Engineer: The target is the endospore appendages core domain-containing protein from Halobacillus yeomjeoni: MSSCSANGSSDICGNFRLPCNSGLIDIFNIVGNKKKATGSITIFFDTGCSDHLQIVIEDSKNCQLVFTVNEGSTRTLVVDDFVKIQLSCPHCSNLKPCVGKYCLDYKLKAIKKEYYY

The starting antibody Fv, with heavy chain (HC) and light chain (LC) each numbered sequentially, is: VH: DVQLQESGPSLVKPSQTLSLTCSVTGDSIKNFYVSWIRKFPGNRLEYMGYVDQNGRANYNPSLKSRISITRDTSKNQYYLDLNSVTTEDTATYYCANYFLVYWGQGTLVTVSA VL: DIVLTQSPATLSVTPGNSVSLSCRASQSIDSLLHWYQQKSHESPRLLIKYASTLDSGIPSRFRGRGRGTRFRLSINSVETEDFGMYFCQQSGKLPLTFGGGTKLEIK

Predicted starting complex, target first:
């Protein structure tokens, strides 16, 4: 029986409960510097102290882009290169924690390094 | 509520390292995300970077080779080190939370021989 | 980096009149644009977050609007405590960047 090689496919789902005015809370992180992910990132923001939940996606080159999800809404982002996904619950006027759910559907790929001399 | 206070020397010589401390009060045990921002003469603001709750820093690429932002959670203190300073690093330095809602008073650092 | 261009650089106004300040982003940042006031010898103070939401305790004479690349801050019936610098700041892409500021001064 021959083995299949290469990039695995993974589904990961979870809940989040973020303190209001929290900094960035990791929901996905590839440890090390040899792999990156490609796939879909789905975030459901149920309720919280802010109208907007922030999503920060870091790629394999440490570039960080920020997206938002409105309260009561779901957003799906299809991302070609991510190594870290963080959520934050920006402060408004109350202390209600930001709660919701997330699902990731992704594959891992090797990172090709570039060097300048 | 949260209060931030910068401290450190007000005068640093060229080629030395500028080292500042941000002390955070009103959250005695929590890890607190801290950003550093500086304001140059002429009112230009530059975001320098932040350190997260796990001690991982993210730096403005313009400073990446010279900057270090670290923390000591047992003391609720956050540190900025900027290496190899020149007179162009003269600025008022602020610490703030990640969302830039709570700011310290700012501390003027002059780089001069 | 995302460049924020503020105009005008200086705005002279008699108290009681209304003003509007402009901030233009070099690429779309959706609504991730925030406005700060900074008076002499003070730290920046958040006024407007997410383009149009007043921060807690900010007077209703301040109003923000915009999406994408064009944003405005309006002050209806300027009061004497409103004079100072105004900066826009984007959080759509790191590093965070600020506009060059608009100085609001008494005419």

Analyst: All structures and changes in binding here are computed, not measured.

Engineer: The first mutant is HC F99→V with LC G92→M/L94→V. HC F99 packs against target N21, S22, S88 and P90, while LC G92 and L94 hydrogen-bond backbone to backbone with target V66 and Q64. What happens?

Analyst: It is predicted to impair binding, and no reliable pose emerges. The shorter valines may leave gaps, but the three edits cannot be separated. The starting design remains the current lead.

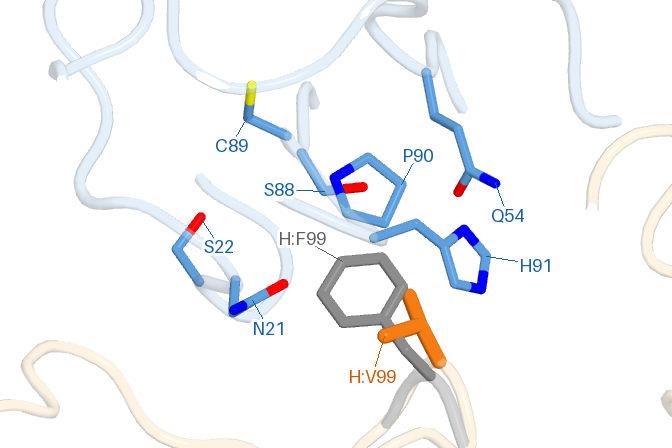
HC F99→V near target N21, S22, S88 and P90, with the old side chain gray, the new one orange and target residues blue. Only one of the repeated predictions is pictured each time, with dashes for its possible hydrogen bonds; some don't hold up in repeat predictions, and the text doesn't count them.

Engineer: What about HC F99→M alone, replacing that same ring in CDR-H3?

Analyst: This is predicted to improve binding, so it becomes the current lead. Methionine keeps the contact with target P90 and trades the others for H91. A long, flexible side chain may settle more easily against those two rings.

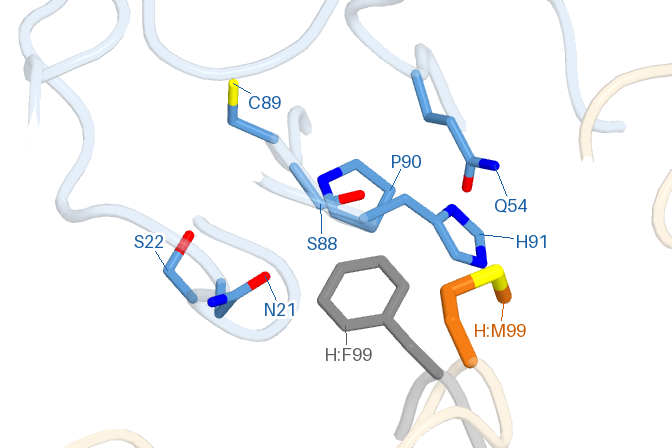
HC F99→M near target S88, P90 and H91.

Engineer: Next is HC D52→E/M99→Y. D52, in CDR-H2, has no consistent contact, and M99 lies against target P90 and H91.

Analyst: Predicted binding is essentially unchanged, and neither edit is kept. E52 grazes target Q86, while Y99 hydrogen-bonds to target S88 and the backbone of S22 and C89. HC Y102 picks up target H91, but LC K49 and Y50 lose their hydrogen bonds to it, so gains and losses may cancel.

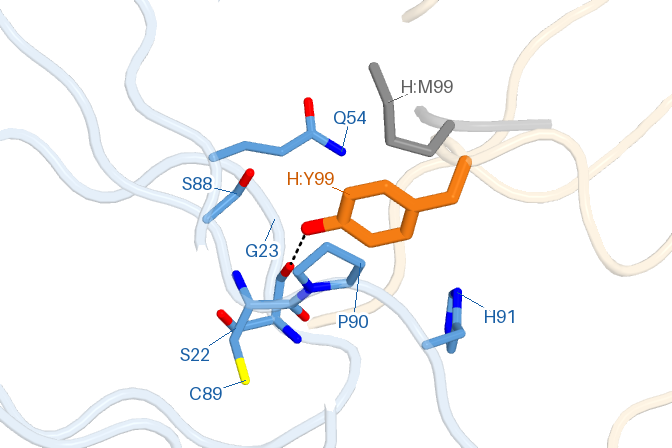
HC M99→Y near target S22, S88, C89, P90 and H91.

Engineer: And HC N58→D with LC L94→K? Both original residues hydrogen-bond to target Q64, and the leucine also packs against it.

Analyst: That is predicted to impair binding severely, leaving no dependable pose. Two new charges beside a neutral glutamine may shed water without finding compensating partners. The current lead stays.

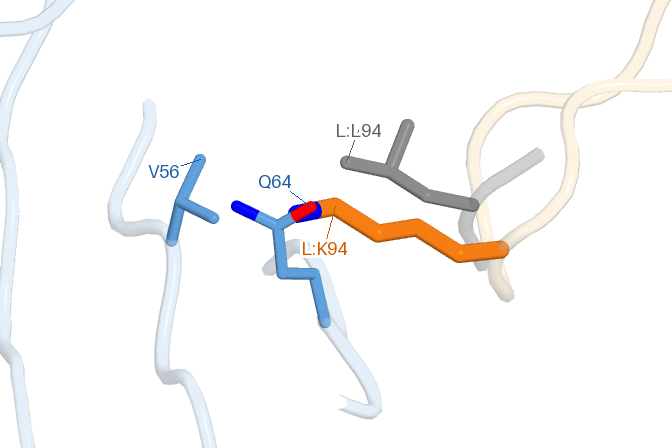
LC L94→K, overlaid on the earlier pose, near target V56 and Q64.

Engineer: HC Y98→M/M99→T changes neighbors in CDR-H3. Y98 rests on target L24, and M99 on P90 and H91.

Analyst: The pair is predicted to impair binding greatly and is dropped. The complex is too uncertain to read, though losing a ring and shortening its neighbor could remove much of this loop's nonpolar contact.

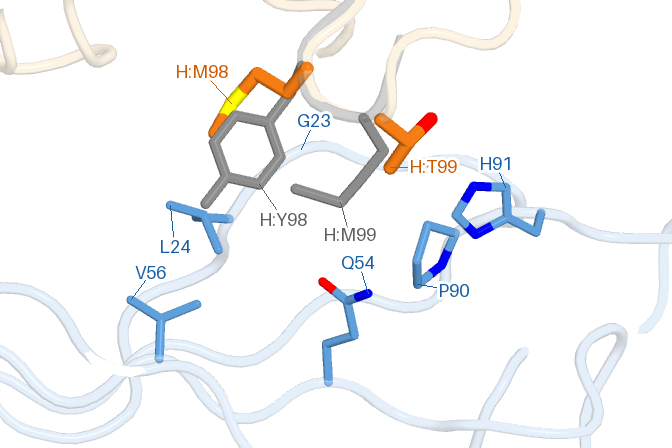
HC Y98→M/M99→T, overlaid on the earlier pose, near target L24, P90 and H91.

Engineer: How does HC Y50→R/Y98→R with LC S91→T fare? HC Y50 brushes target L24 and Q64, HC Y98 packs against L24, and LC S91 just reaches target Q54 and V66.

Analyst: It is predicted to impair binding sharply, without a credible pose, so the current lead holds. Two arginines probably make poor neighbors for a leucine, although the threonine may contribute too.

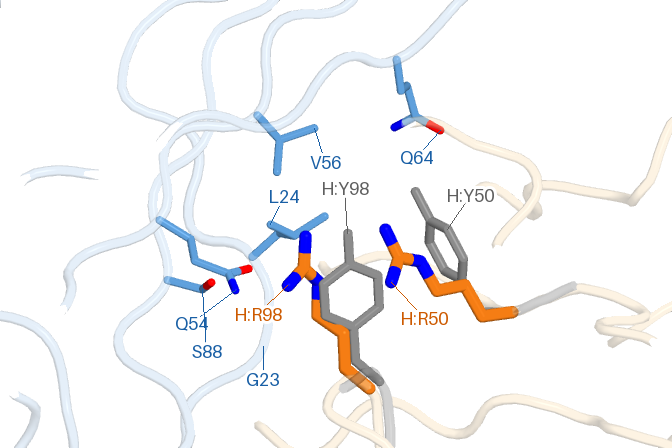
HC Y50→R/Y98→R, overlaid on the earlier pose, near target L24, V56 and Q64.

Engineer: Now take HC Y50→F with LC L32→T/L94→Q. HC Y50 lightly touches target L24 and Q64, LC L32 covers target V66 and T68, and LC L94 pairs with Q64.

Analyst: These edits are predicted to impair binding heavily and are discarded. No placement is trustworthy. Making both leucines polar may weaken packing along the target strand, but the missing tyrosine hydroxyl could also matter.

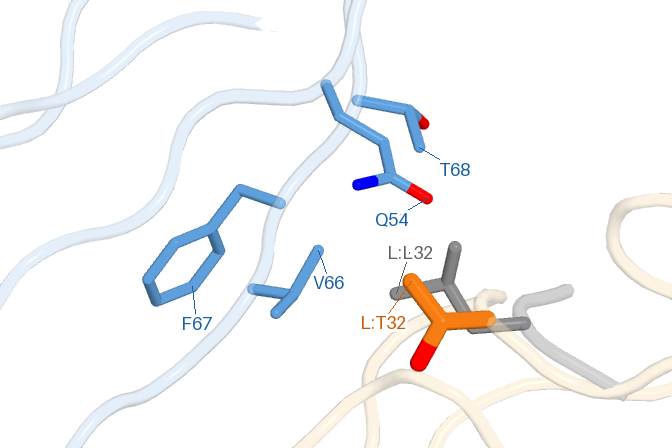
LC L32→T near target Q54, V66, F67 and T68.

Engineer: What does LC G92→A do by itself? This CDR-L3 glycine hydrogen-bonds to the backbone of target V66.

Analyst: It is predicted to leave binding about the same, so the current lead stands. The bond survives, since it needs no side chain, and the methyl group seems tolerated. Elsewhere, HC R56 gains a salt bridge with target D26, without evident benefit.

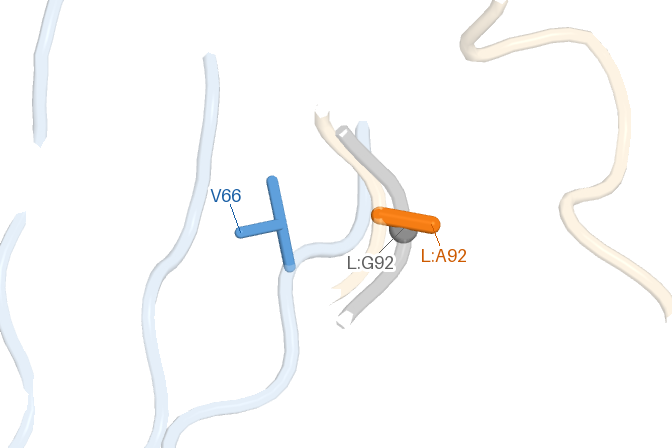
LC G92→A beside target V66.

Engineer: Suppose we combine HC R56→E with LC D30→E/G92→A. In the current lead, HC R56 has no stable partner, LC D30 hardly reaches target R75, and LC G92 bonds to target V66.

Analyst: The combination is predicted to improve binding, and all three edits carry forward. LC E30, one carbon longer, forms a salt bridge with target R75. HC E56 sits just within reach of target K84, where arginine offered a like charge. LC A92 keeps its backbone bond and was neutral alone, so the glutamates probably account for the gain.

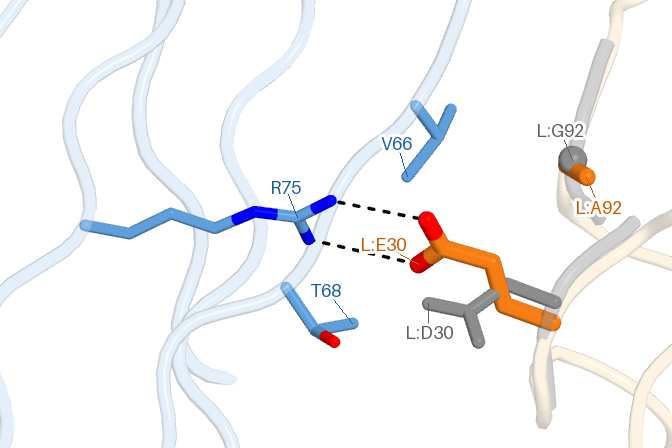
LC D30→E/G92→A near target V66, T68 and R75.

Engineer: Then comes HC Y33→D with LC L94→F. HC Y33, in CDR-H1, packs against target G23 and L24 and hydrogen-bonds to the L24 backbone. LC L94 packs and bonds with target Q64.

Analyst: Together they are predicted to improve binding, giving a new current lead. HC D33 retains the G23 contact and the hydrogen bond, while HC Y50 now packs against L24. LC F94 holds Q64 and also reaches target V66. Broader nonpolar coverage may help, but neither edit is isolated.

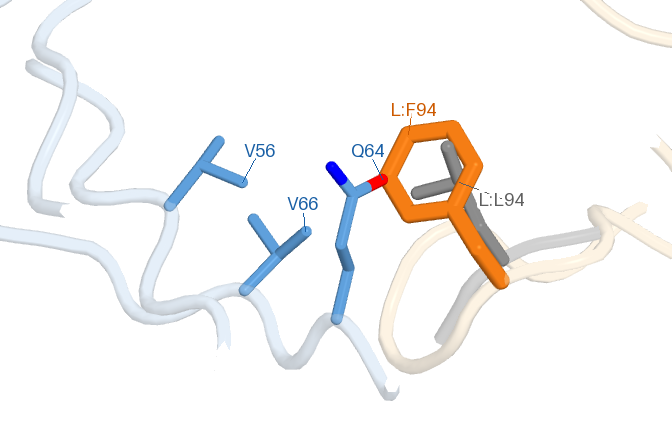
LC L94→F near target V56, Q64 and V66.

Engineer: What about HC Q53→P/M99→Y? Q53 hydrogen-bonds to the target L24 backbone and packs against I25. M99 now touches target Q54, P90 and H91.

Analyst: This mutant is predicted to impair binding and is set aside. Y99 bonds to target S22 and S88, but P53 can only pack against G23 and L24, as proline has no hydrogen to donate. LC Y50 also loses its bond to target H91, and LC F94 its contact with V66. These losses may outweigh the new bonds.

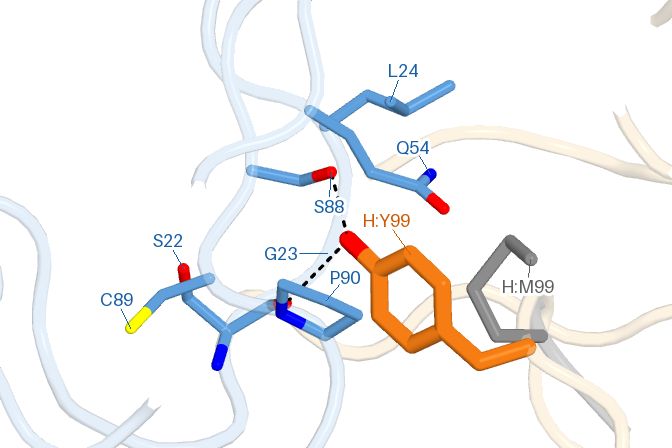
HC M99→Y near target S22, Q54, S88 and P90.

Engineer: And HC N58→M/M99→Y? N58 hydrogen-bonds to target Q64, and M99 has those same Q54, P90 and H91 contacts.

Analyst: This pairing is predicted to improve binding and becomes the current lead. HC M58 packs against target E58 and Q64. HC Y99 packs against target N21, S88 and P90, bonding to S88 and the C89 backbone. HC N31 loses a backbone bond to target G23, and LC K49 and Y50 lose contacts with H91. Tyrosine brought no net gain with its earlier partners, so the methionine's packing, or the combination, may be responsible.

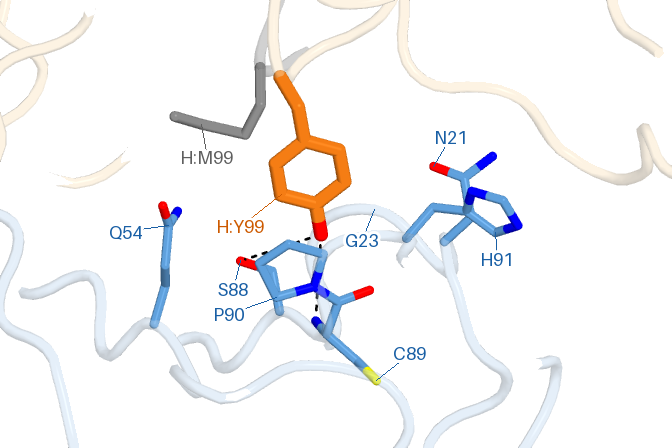
HC M99→Y near target N21, S88, C89 and P90.

Engineer: Consider HC D52→E with LC S91→G/L96→F. HC D52 now sits near the like charge of target D26, LC S91 skims target V66, and LC L96 has no lasting contact.

Analyst: The set is predicted to improve binding, and all three join the current lead. HC E52 remains near D26 but packs against target L24 and hydrogen-bonds to Q86. LC F96 reaches V66, which G91 still only skims, and LC L32 adds target F67. The glycine may make room for the ring, though the individual contributions are unresolved.

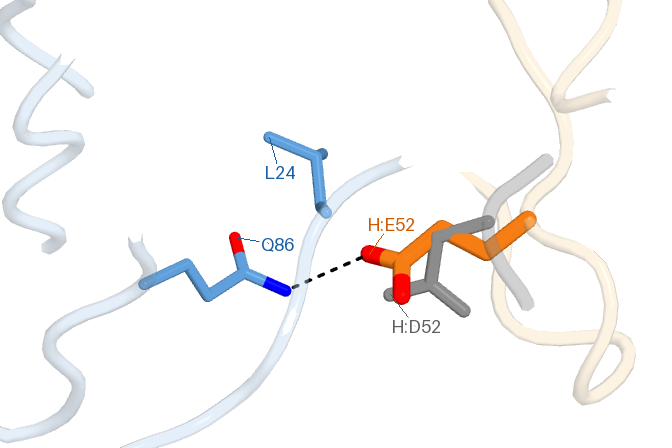
HC D52→E near target L24 and Q86.

Engineer: How about HC D33→N/Y99→P/Y102→L? D33 bonds to the target L24 backbone, Y99 to target S22, S88 and C89, and Y102 to target H91.

Analyst: That is predicted to impair binding drastically, with no convincing pose, and the current lead stays. Proline and leucine cannot replace the tyrosines' hydrogen bonds, and proline may reshape CDR-H3. The asparagine's share is unclear.

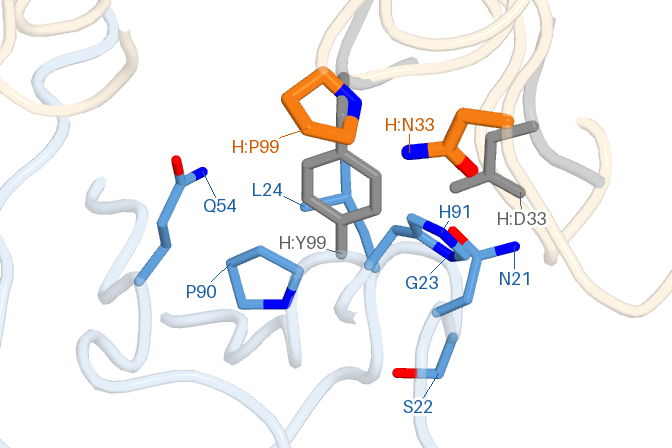
HC D33→N/Y99→P, overlaid on the earlier pose, near target S22, G23, L24 and P90.

Engineer: What happens with HC N31→V/Y50→R and LC F94→R? HC N31 grazes target G23, HC Y50 packs against target L24 and bonds to Q64, and LC F94 packs and bonds with Q64.

Analyst: They are predicted to impair binding markedly and are not kept. The pose is again unreliable. Exchanging two rings for positive charges probably suits this uncharged patch poorly.

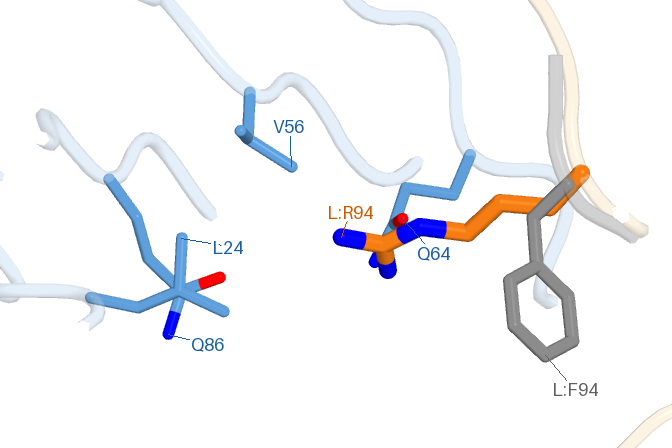
LC F94→R, overlaid on the earlier pose, near target L24, V56, Q64 and Q86.

Engineer: Which design is best overall?

Analyst: The one carrying HC Y33→D/D52→E/R56→E/N58→M/F99→Y and LC D30→E/S91→G/G92→A/L94→F/L96→F. It has a confidently modelled interface and is predicted to bind far better than the start. Its sequence is: VH: DVQLQESGPSLVKPSQTLSLTCSVTGDSIKNFDVSWIRKFPGNRLEYMGYVEQNGEAMYNPSLKSRISITRDTSKNQYYLDLNSVTTEDTATYYCANYYLVYWGQGTLVTVSA VL: DIVLTQSPATLSVTPGNSVSLSCRASQSIESLLHWYQQKSHESPRLLIKYASTLDSGIPSRFRGRGRGTRFRLSINSVETEDFGMYFCQQGAKFPFTFGGGTKLEIK

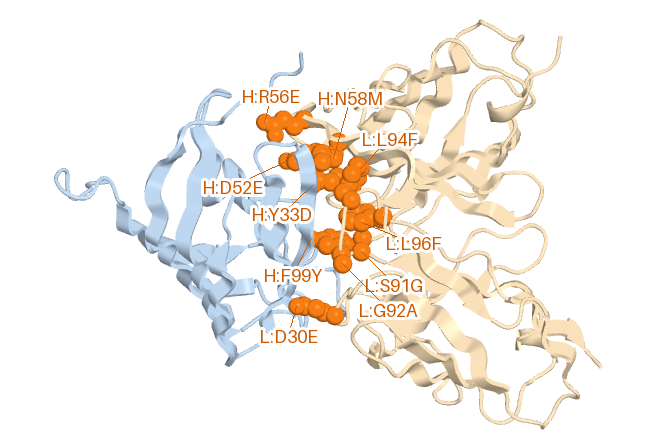
The whole final complex, with the target pale blue, the binder pale orange and side chains that differ from the start as orange spheres.

Engineer: So what does this target want from a binder?

Analyst: Along the target strand from Q64 to T68, the predictions favor backbone pairing through LC 92 and 94, surrounded by nonpolar side chains: LC L32, F94 and F96, and HC M58. Small residues fit LC 91 and 92.

At target L24, they favor tyrosines at HC 50 and 98 and a backbone hydrogen bond from HC 33. Near target S88 to H91, HC 99 suits methionine or, with the right partners, tyrosine, supported by HC Y102. Glutamates suit the polar contacts, with LC E30 meeting target R75, HC E56 meeting K84 and HC E52 meeting Q86, although the latter two lie near target D26.

The predictions disfavor positive charges at HC 50, HC 98 and LC 94, polar replacements for the light chain's packing residues, and valine, threonine or proline at HC 99. Each appears only alongside other edits, so these warnings apply most firmly to the combinations.